The target is a RidA family protein with this sequence: MKTIHTDKAPAAVGPYSQAKIAGGFLFASGQVPINPETATVIEGGIEAQTEQVCKNIEAVLTEAGTDFSKVVKTTCFLADINDFKAFNEVYANYFISKPARSCVAVKDLPLGVSVEVEIIAEV

The starting binder is a nanobody, numbered sequentially along its chain: EVQLLESGGGEVQPGGSLRLSCAASGFTIDDSTMSWYRQAPGKQREWVSTIHENGKTVYAESVKGRFTISRDNAKNTLYLQMSSLRAEDTAVYYCARLVWDDSTRRRQLYLVWGQGTLVTVKP

All structures and binding effects described here are predicted by computation, and none has been measured.

The first step is R106->G in the binder's CDR3, where the arginine makes no lasting contact with the target. Introduce this substitution and the prediction is essentially no shift in binding. Glycine finds no partner either, which suggests that the side chain here contributes little. The starting design remains the template, meaning the best design so far and the basis for the next step.

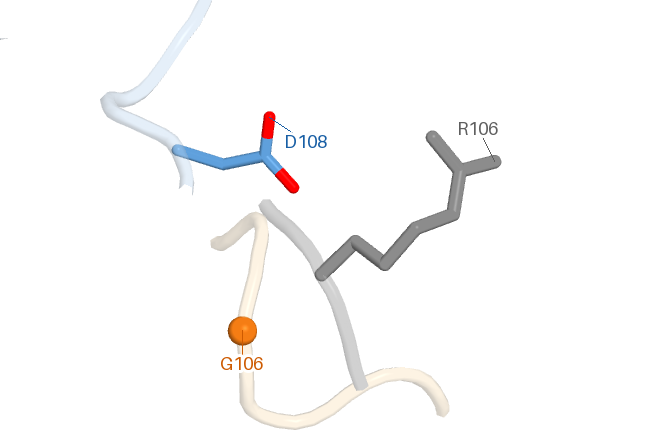
R106->G is shown with target D108, with the old side chain in gray, the new residue in orange and the target in blue. Here and below, any dashes link polar atoms that lie close in one sampled model; the description keeps to bonds found in a majority of the models.

In CDR2, K56->N replaces a lysine that forms a salt bridge with target E37. Once it is introduced, the predicted interaction weakens. The variant cannot be placed reliably on the target, so its contacts are unknown, but a shorter, neutral asparagine presumably cannot make up for the lost charge pair. The template keeps K56.

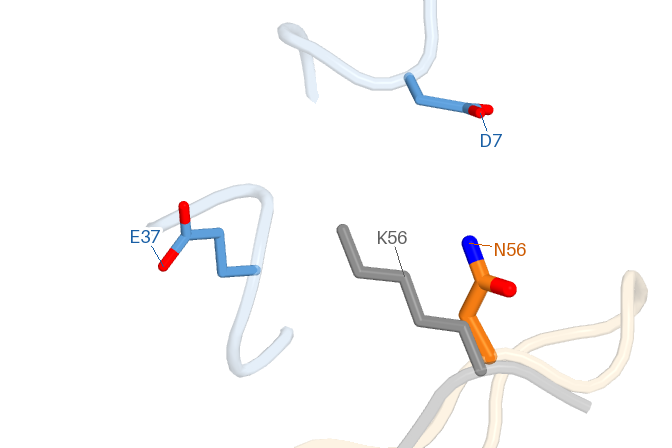
K56->N is shown with target D7 and E37.

T33->I alters a CDR1 threonine that grazes target A39. Provided isoleucine is present, the binder's hold is expected to tighten. I33 lightly touches target A11 and V13 as well as A39, while binder L98 loses its packing against V13. A somewhat larger, nonpolar side chain probably suits these aliphatic neighbours better than a hydroxyl does. This variant becomes the template.

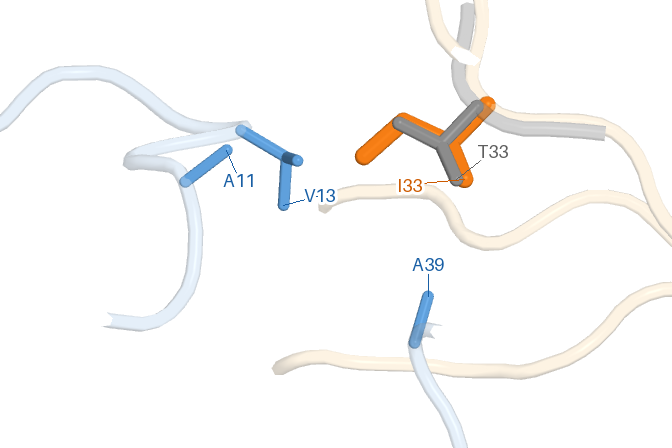
T33->I is shown with target A11, V13 and A39.

The next step combines E53->F in CDR2 with W100->Y and L109->W in CDR3. E53 has no regular partner, W100 lies against target G14, P15 and Y16, and L109 rests on target V13 and L111. Relative to the template, the combination is predicted to be highly detrimental to binding, and it is dropped. No dependable bound structure emerges. Tryptophan may be too bulky for the leucine's site, although the three effects cannot be separated.

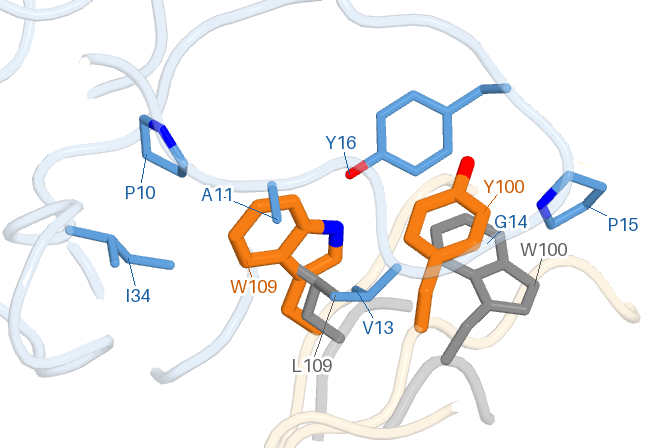
L109->W and W100->Y are shown with target residues including V13, G14, P15, Y16 and I34.

E53->N changes the same unengaged glutamate on its own. The model suggests that this leaves affinity about where it was. N53 also stays free of the target, and although binder L109 no longer packs against target V13, the charge at position 53 appears to matter little. The template is unchanged.

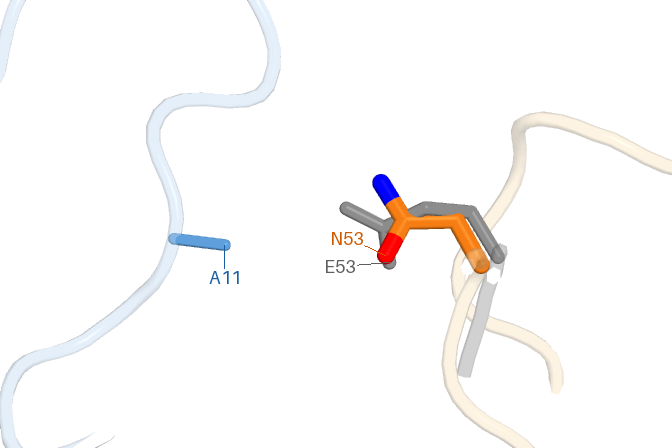
E53->N is shown with target A11.

E53->A, V58->A and L111->R are made together. E53 has no steady contact, V58 in CDR2 brushes target E37 and T38, and the binder's L111 in CDR3 just reaches the target's own L111. The predicted change in binding is an increase, and all three enter the template. A53 remains unengaged, A58 settles against target T38, and R111 donates a hydrogen bond to the backbone of target A39. Elsewhere, binder K56 gains a salt bridge with target D7, and binder L109 gains packing against target P110. Arginine plausibly turns a marginal contact into a specific one, and alanine may let CDR2 sit closer, but this step isolates neither effect.

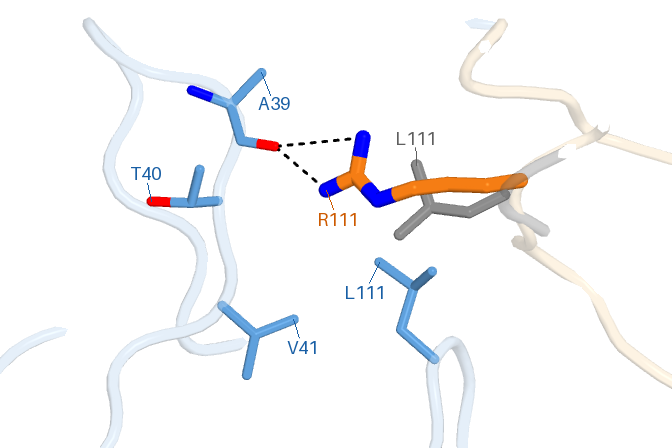
Binder L111->R is shown with target A39, T40, V41 and L111.

N54->Y in CDR2 comes with Q108->A and R111->L in CDR3. N54 and Q108 make glancing contacts with target D7 and P110, respectively, while R111 bonds to the backbone of target A39. Introduce this set and the result is a decline in computed binding. Y54 packs against D7, A108 still skims P110, and the restored leucine only grazes target L111. Binder H52 gains a hydrogen bond to the backbone of target P36, but the bond to A39 and the salt bridge from binder K56 to D7 both disappear. Those polar losses may outweigh the gains, and the template stands.

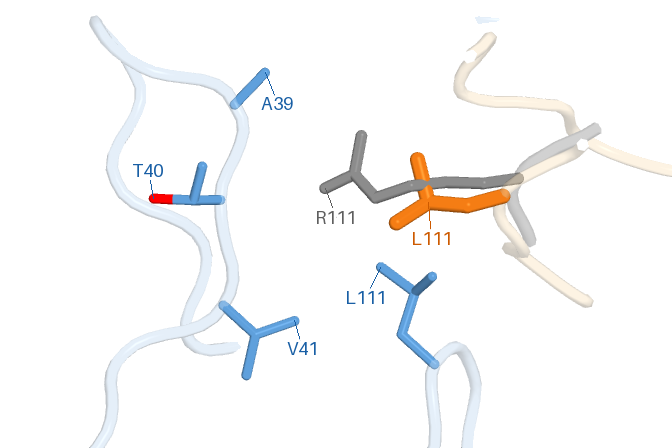
R111->L is shown with target A39, T40, V41 and L111.

L98->W enlarges a CDR3 leucine that sits against target L111. Once tryptophan is in place, the modelled interaction weakens sharply. No bound arrangement can be assigned with confidence. The likely explanation is that a rigid indole does not fit a space suited to leucine, and L98 is retained.

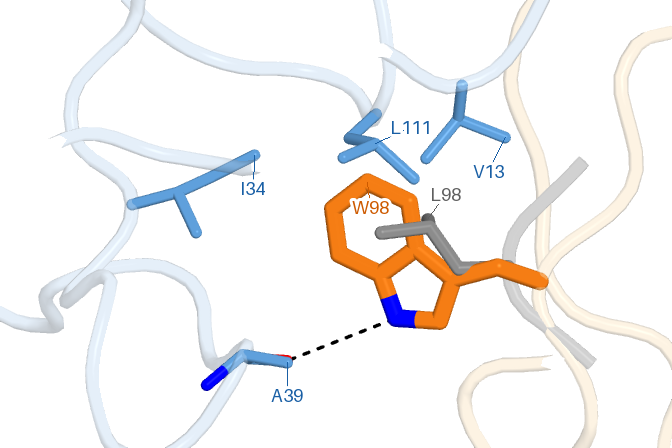
L98->W is shown with target V13, I34, A39 and L111.

D31->Y, K56->E and R111->E make up the next step. D31 in CDR1 has no consistent contact, whereas K56 pairs with target D7 and R111 bonds to target A39. With these substitutions present, the binder's hold is expected to loosen greatly, and none is kept. The new contacts are unresolved. Glutamate at 56 would plausibly be repelled by target D7 and E37, and at 111 it cannot donate a hydrogen bond to a backbone carbonyl, though the share of each substitution is unknown.

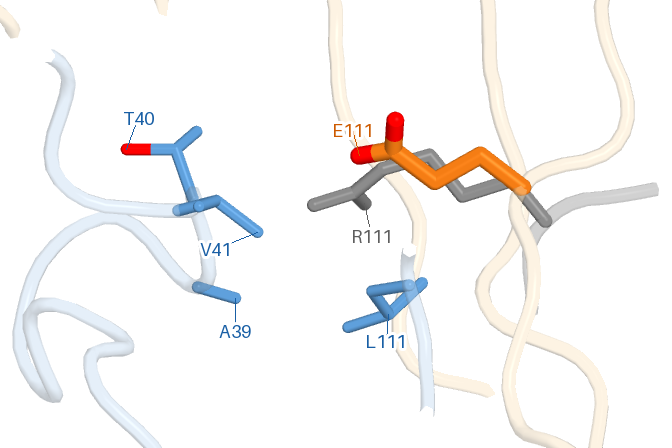
R111->E is shown with target A39, T40, V41 and L111.

A58->M lengthens the small side chain that rests on target T38. Compared with the template, it is predicted to be strongly detrimental to binding. The calculation yields no trustworthy complex. Since alanine and, earlier, valine both fit here, methionine probably exceeds the room available beside the target loop. A58 stays.

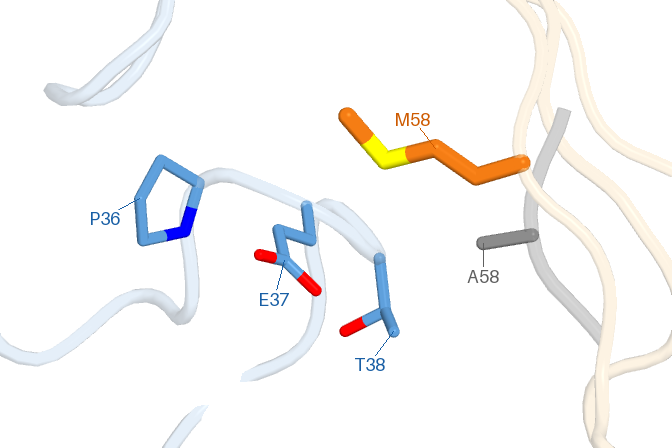
A58->M is shown with target P36, E37 and T38.

R111->V exchanges only the arginine that bonds to the backbone of target A39. The model suggests that affinity ends up lower than before. Like leucine at this position, valine makes just a faint contact with target L111, and its side chain offers no hydrogen bond. This single substitution supports the inference that arginine's reach and donor groups matter, and R111 remains in the template.

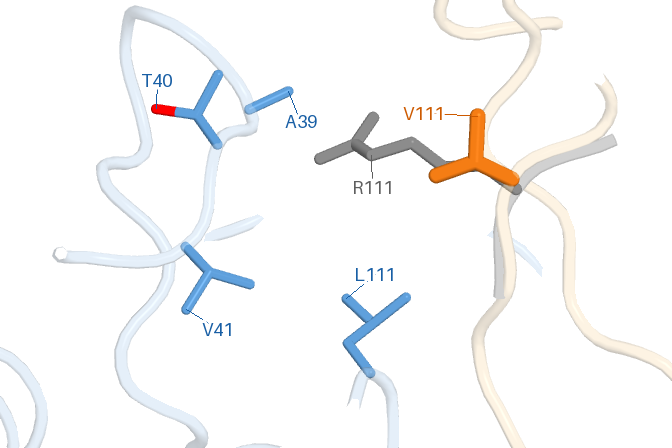
R111->V is shown with target A39, T40, V41 and L111.

I33->F, L109->I and R111->I are applied together. In the template, I33 packs against target V13 and R111 bonds to target A39. Binder L109 nestles among target V13, P110 and L111 and shares a backbone hydrogen bond with that leucine. The computed change in binding is a large decrease, so the set is discarded. There is no reliable structure to inspect. Losing arginine probably costs something, as it does alone, while a ring at 33 or a branch next to the backbone at 109 could disturb the packing.

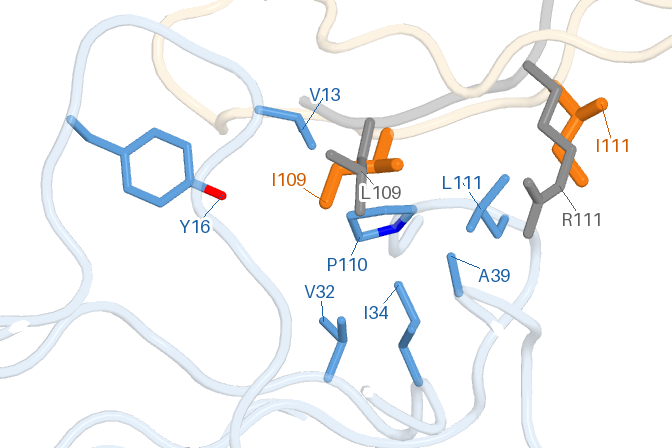
L109->I and R111->I are shown with target residues including V13, A39, P110 and L111.

H52->I, A58->H and Q108->M involve both CDR2 and CDR3. H52 hydrogen-bonds to the backbone of target E37, A58 lies against target T38, and Q108 skims target P110. Introduce all three and predicted binding falls steeply, leaving the template as it is. The variant's position on the target is uncertain. Isoleucine cannot reproduce the histidine's hydrogen bond, and histidine at 58 may crowd the loop as methionine seems to do, so either could contribute.

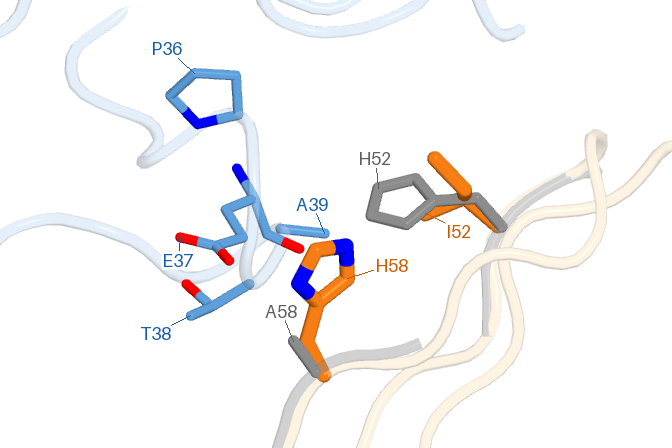
A58->H and H52->I are shown with target P36, E37, T38 and A39, with the variant laid onto the earlier design's pose.

H52->A, K56->R and L109->F replace the histidine bonded to target E37, the lysine paired with target D7, and the leucine among target V13, P110 and L111. Once they are introduced, the predicted interaction becomes far weaker, and they are not carried forward. No convincing binding mode is found. Arginine preserves the positive charge, so the missing hydrogen bond at 52 and the added bulk at 109 are the readier explanations, though none of the three is tested alone.

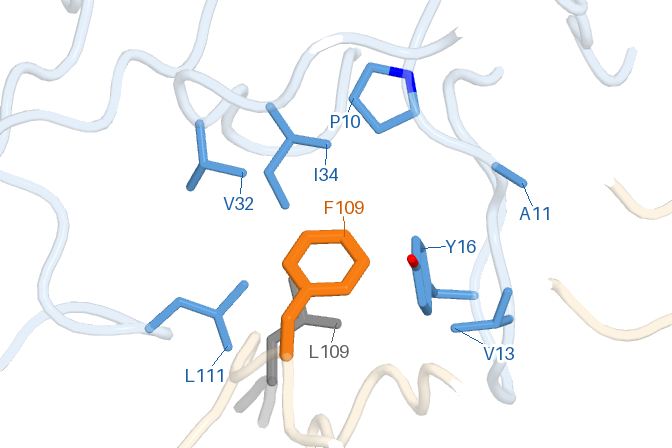
L109->F is shown with target residues including V13, Y16, V32, I34 and L111.

I33->F is next paired with A58->V and L109->S. I33 meets target V13, A58 meets target T38, and L109 spans target V13, P110 and L111. With this combination present, the modelled hold loosens markedly, and the template is kept. The contacts again cannot be established. Valine at 58 is accommodated in earlier templates, so suspicion falls more on serine, which gives up the leucine's nonpolar surface, or on the size of phenylalanine at 33.

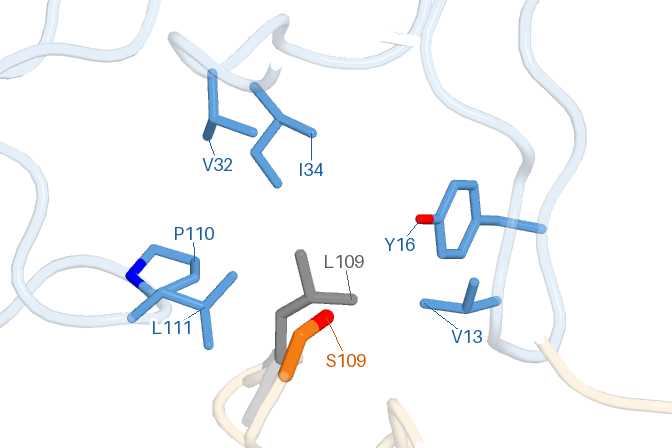
L109->S is shown with target V13, Y16, V32, I34, P110 and L111.

Y110->H changes a CDR3 tyrosine that only brushes target L111. Relative to the template, it is predicted to be beneficial for binding. Histidine makes the same light contact, so the contacts do not explain the gain. H110 joins the template.

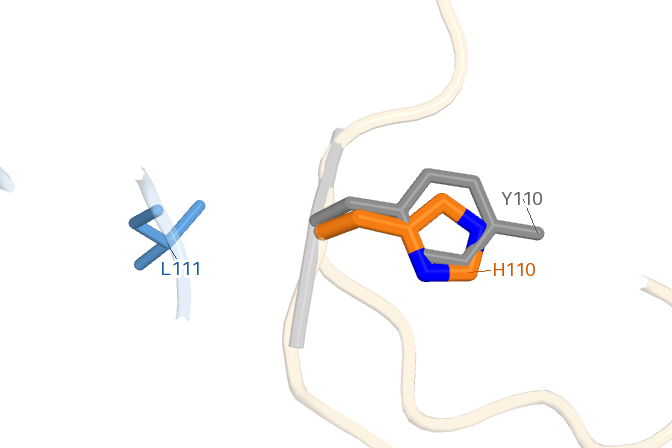
Y110->H is shown with target L111.

V99->G, W100->S and Q108->G shrink three CDR3 residues. V99 grazes target V13, W100 covers target V13, G14, P15 and Y16, and Q108 now packs against target P110. The model suggests that together they leave affinity higher than before, and they are adopted. G99 still grazes V13, and G108 has no steady partner. S100 gives up the tryptophan's broad coverage but packs against V13 and forms two hydrogen bonds with its backbone, one through its own backbone and one through its side chain. The glycines may let the loop bend into this arrangement, though the gain belongs to the group.

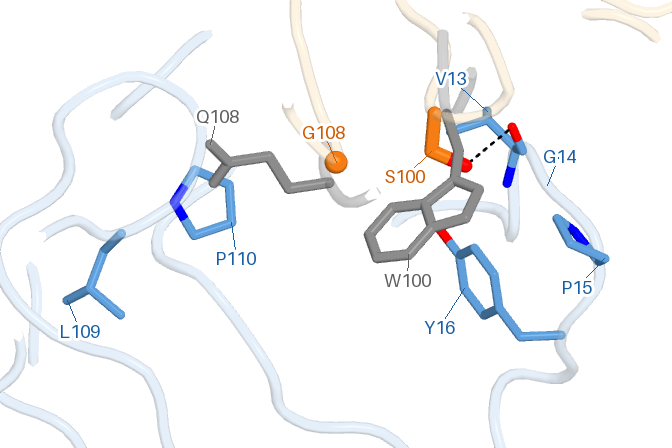
W100->S and Q108->G are shown with target V13, G14, P15, Y16, L109 and P110.

This variant is the best of the series, with a confidently modelled interface and far better predicted binding than the start. It carries T33->I, E53->A, V58->A, V99->G, W100->S, Q108->G, Y110->H and L111->R.

Its sequence is: EVQLLESGGGEVQPGGSLRLSCAASGFTIDDSIMSWYRQAPGKQREWVSTIHANGKTAYAESVKGRFTISRDNAKNTLYLQMSSLRAEDTAVYYCARLGSDDSTRRRGLHRVWGQGTLVTVKP

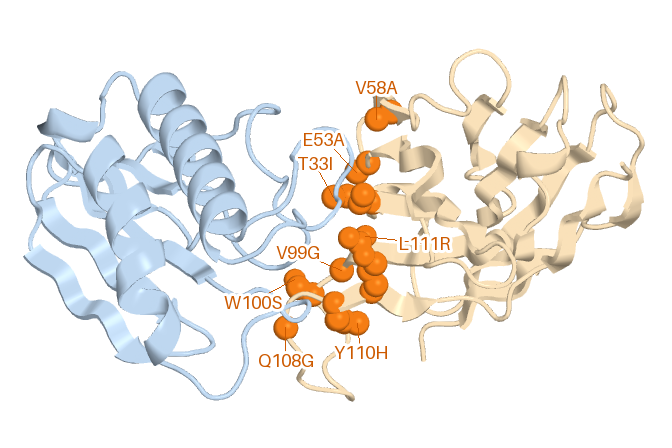
The whole final complex is shown with the target in pale blue, the binder in pale orange and the side chains that differ from the start as orange spheres.

The predictions favor a binder that meets the target's E37 to T40 loop with hydrogen bonds to its backbone. Binder H52 bonds to E37, framework W47 and CDR2 T50 bond to T38, and the long donor side chain of R111 reaches A39. Alongside these, they favor a small residue such as alanine at binder position 58 and a lysine at 56, within reach of target D7 or E37.

Around target V13, P110 and L111, the preference is for medium-sized aliphatic side chains: isoleucine at binder position 33 and leucine at 98 and 109. Serine at 100, bonded to the backbone of target V13, is favored in company with glycines at 99 and 108, and histidine is preferred to tyrosine at 110. Binder positions 53 and 106 appear to matter little.

The predictions argue most directly against bulk at binder positions 58 and 98, loss of the positive charge at 56, and an aliphatic residue at 111. Replacing H52 or L109, or placing phenylalanine at 33, also looks unfavorable, although that evidence comes only from combined substitutions.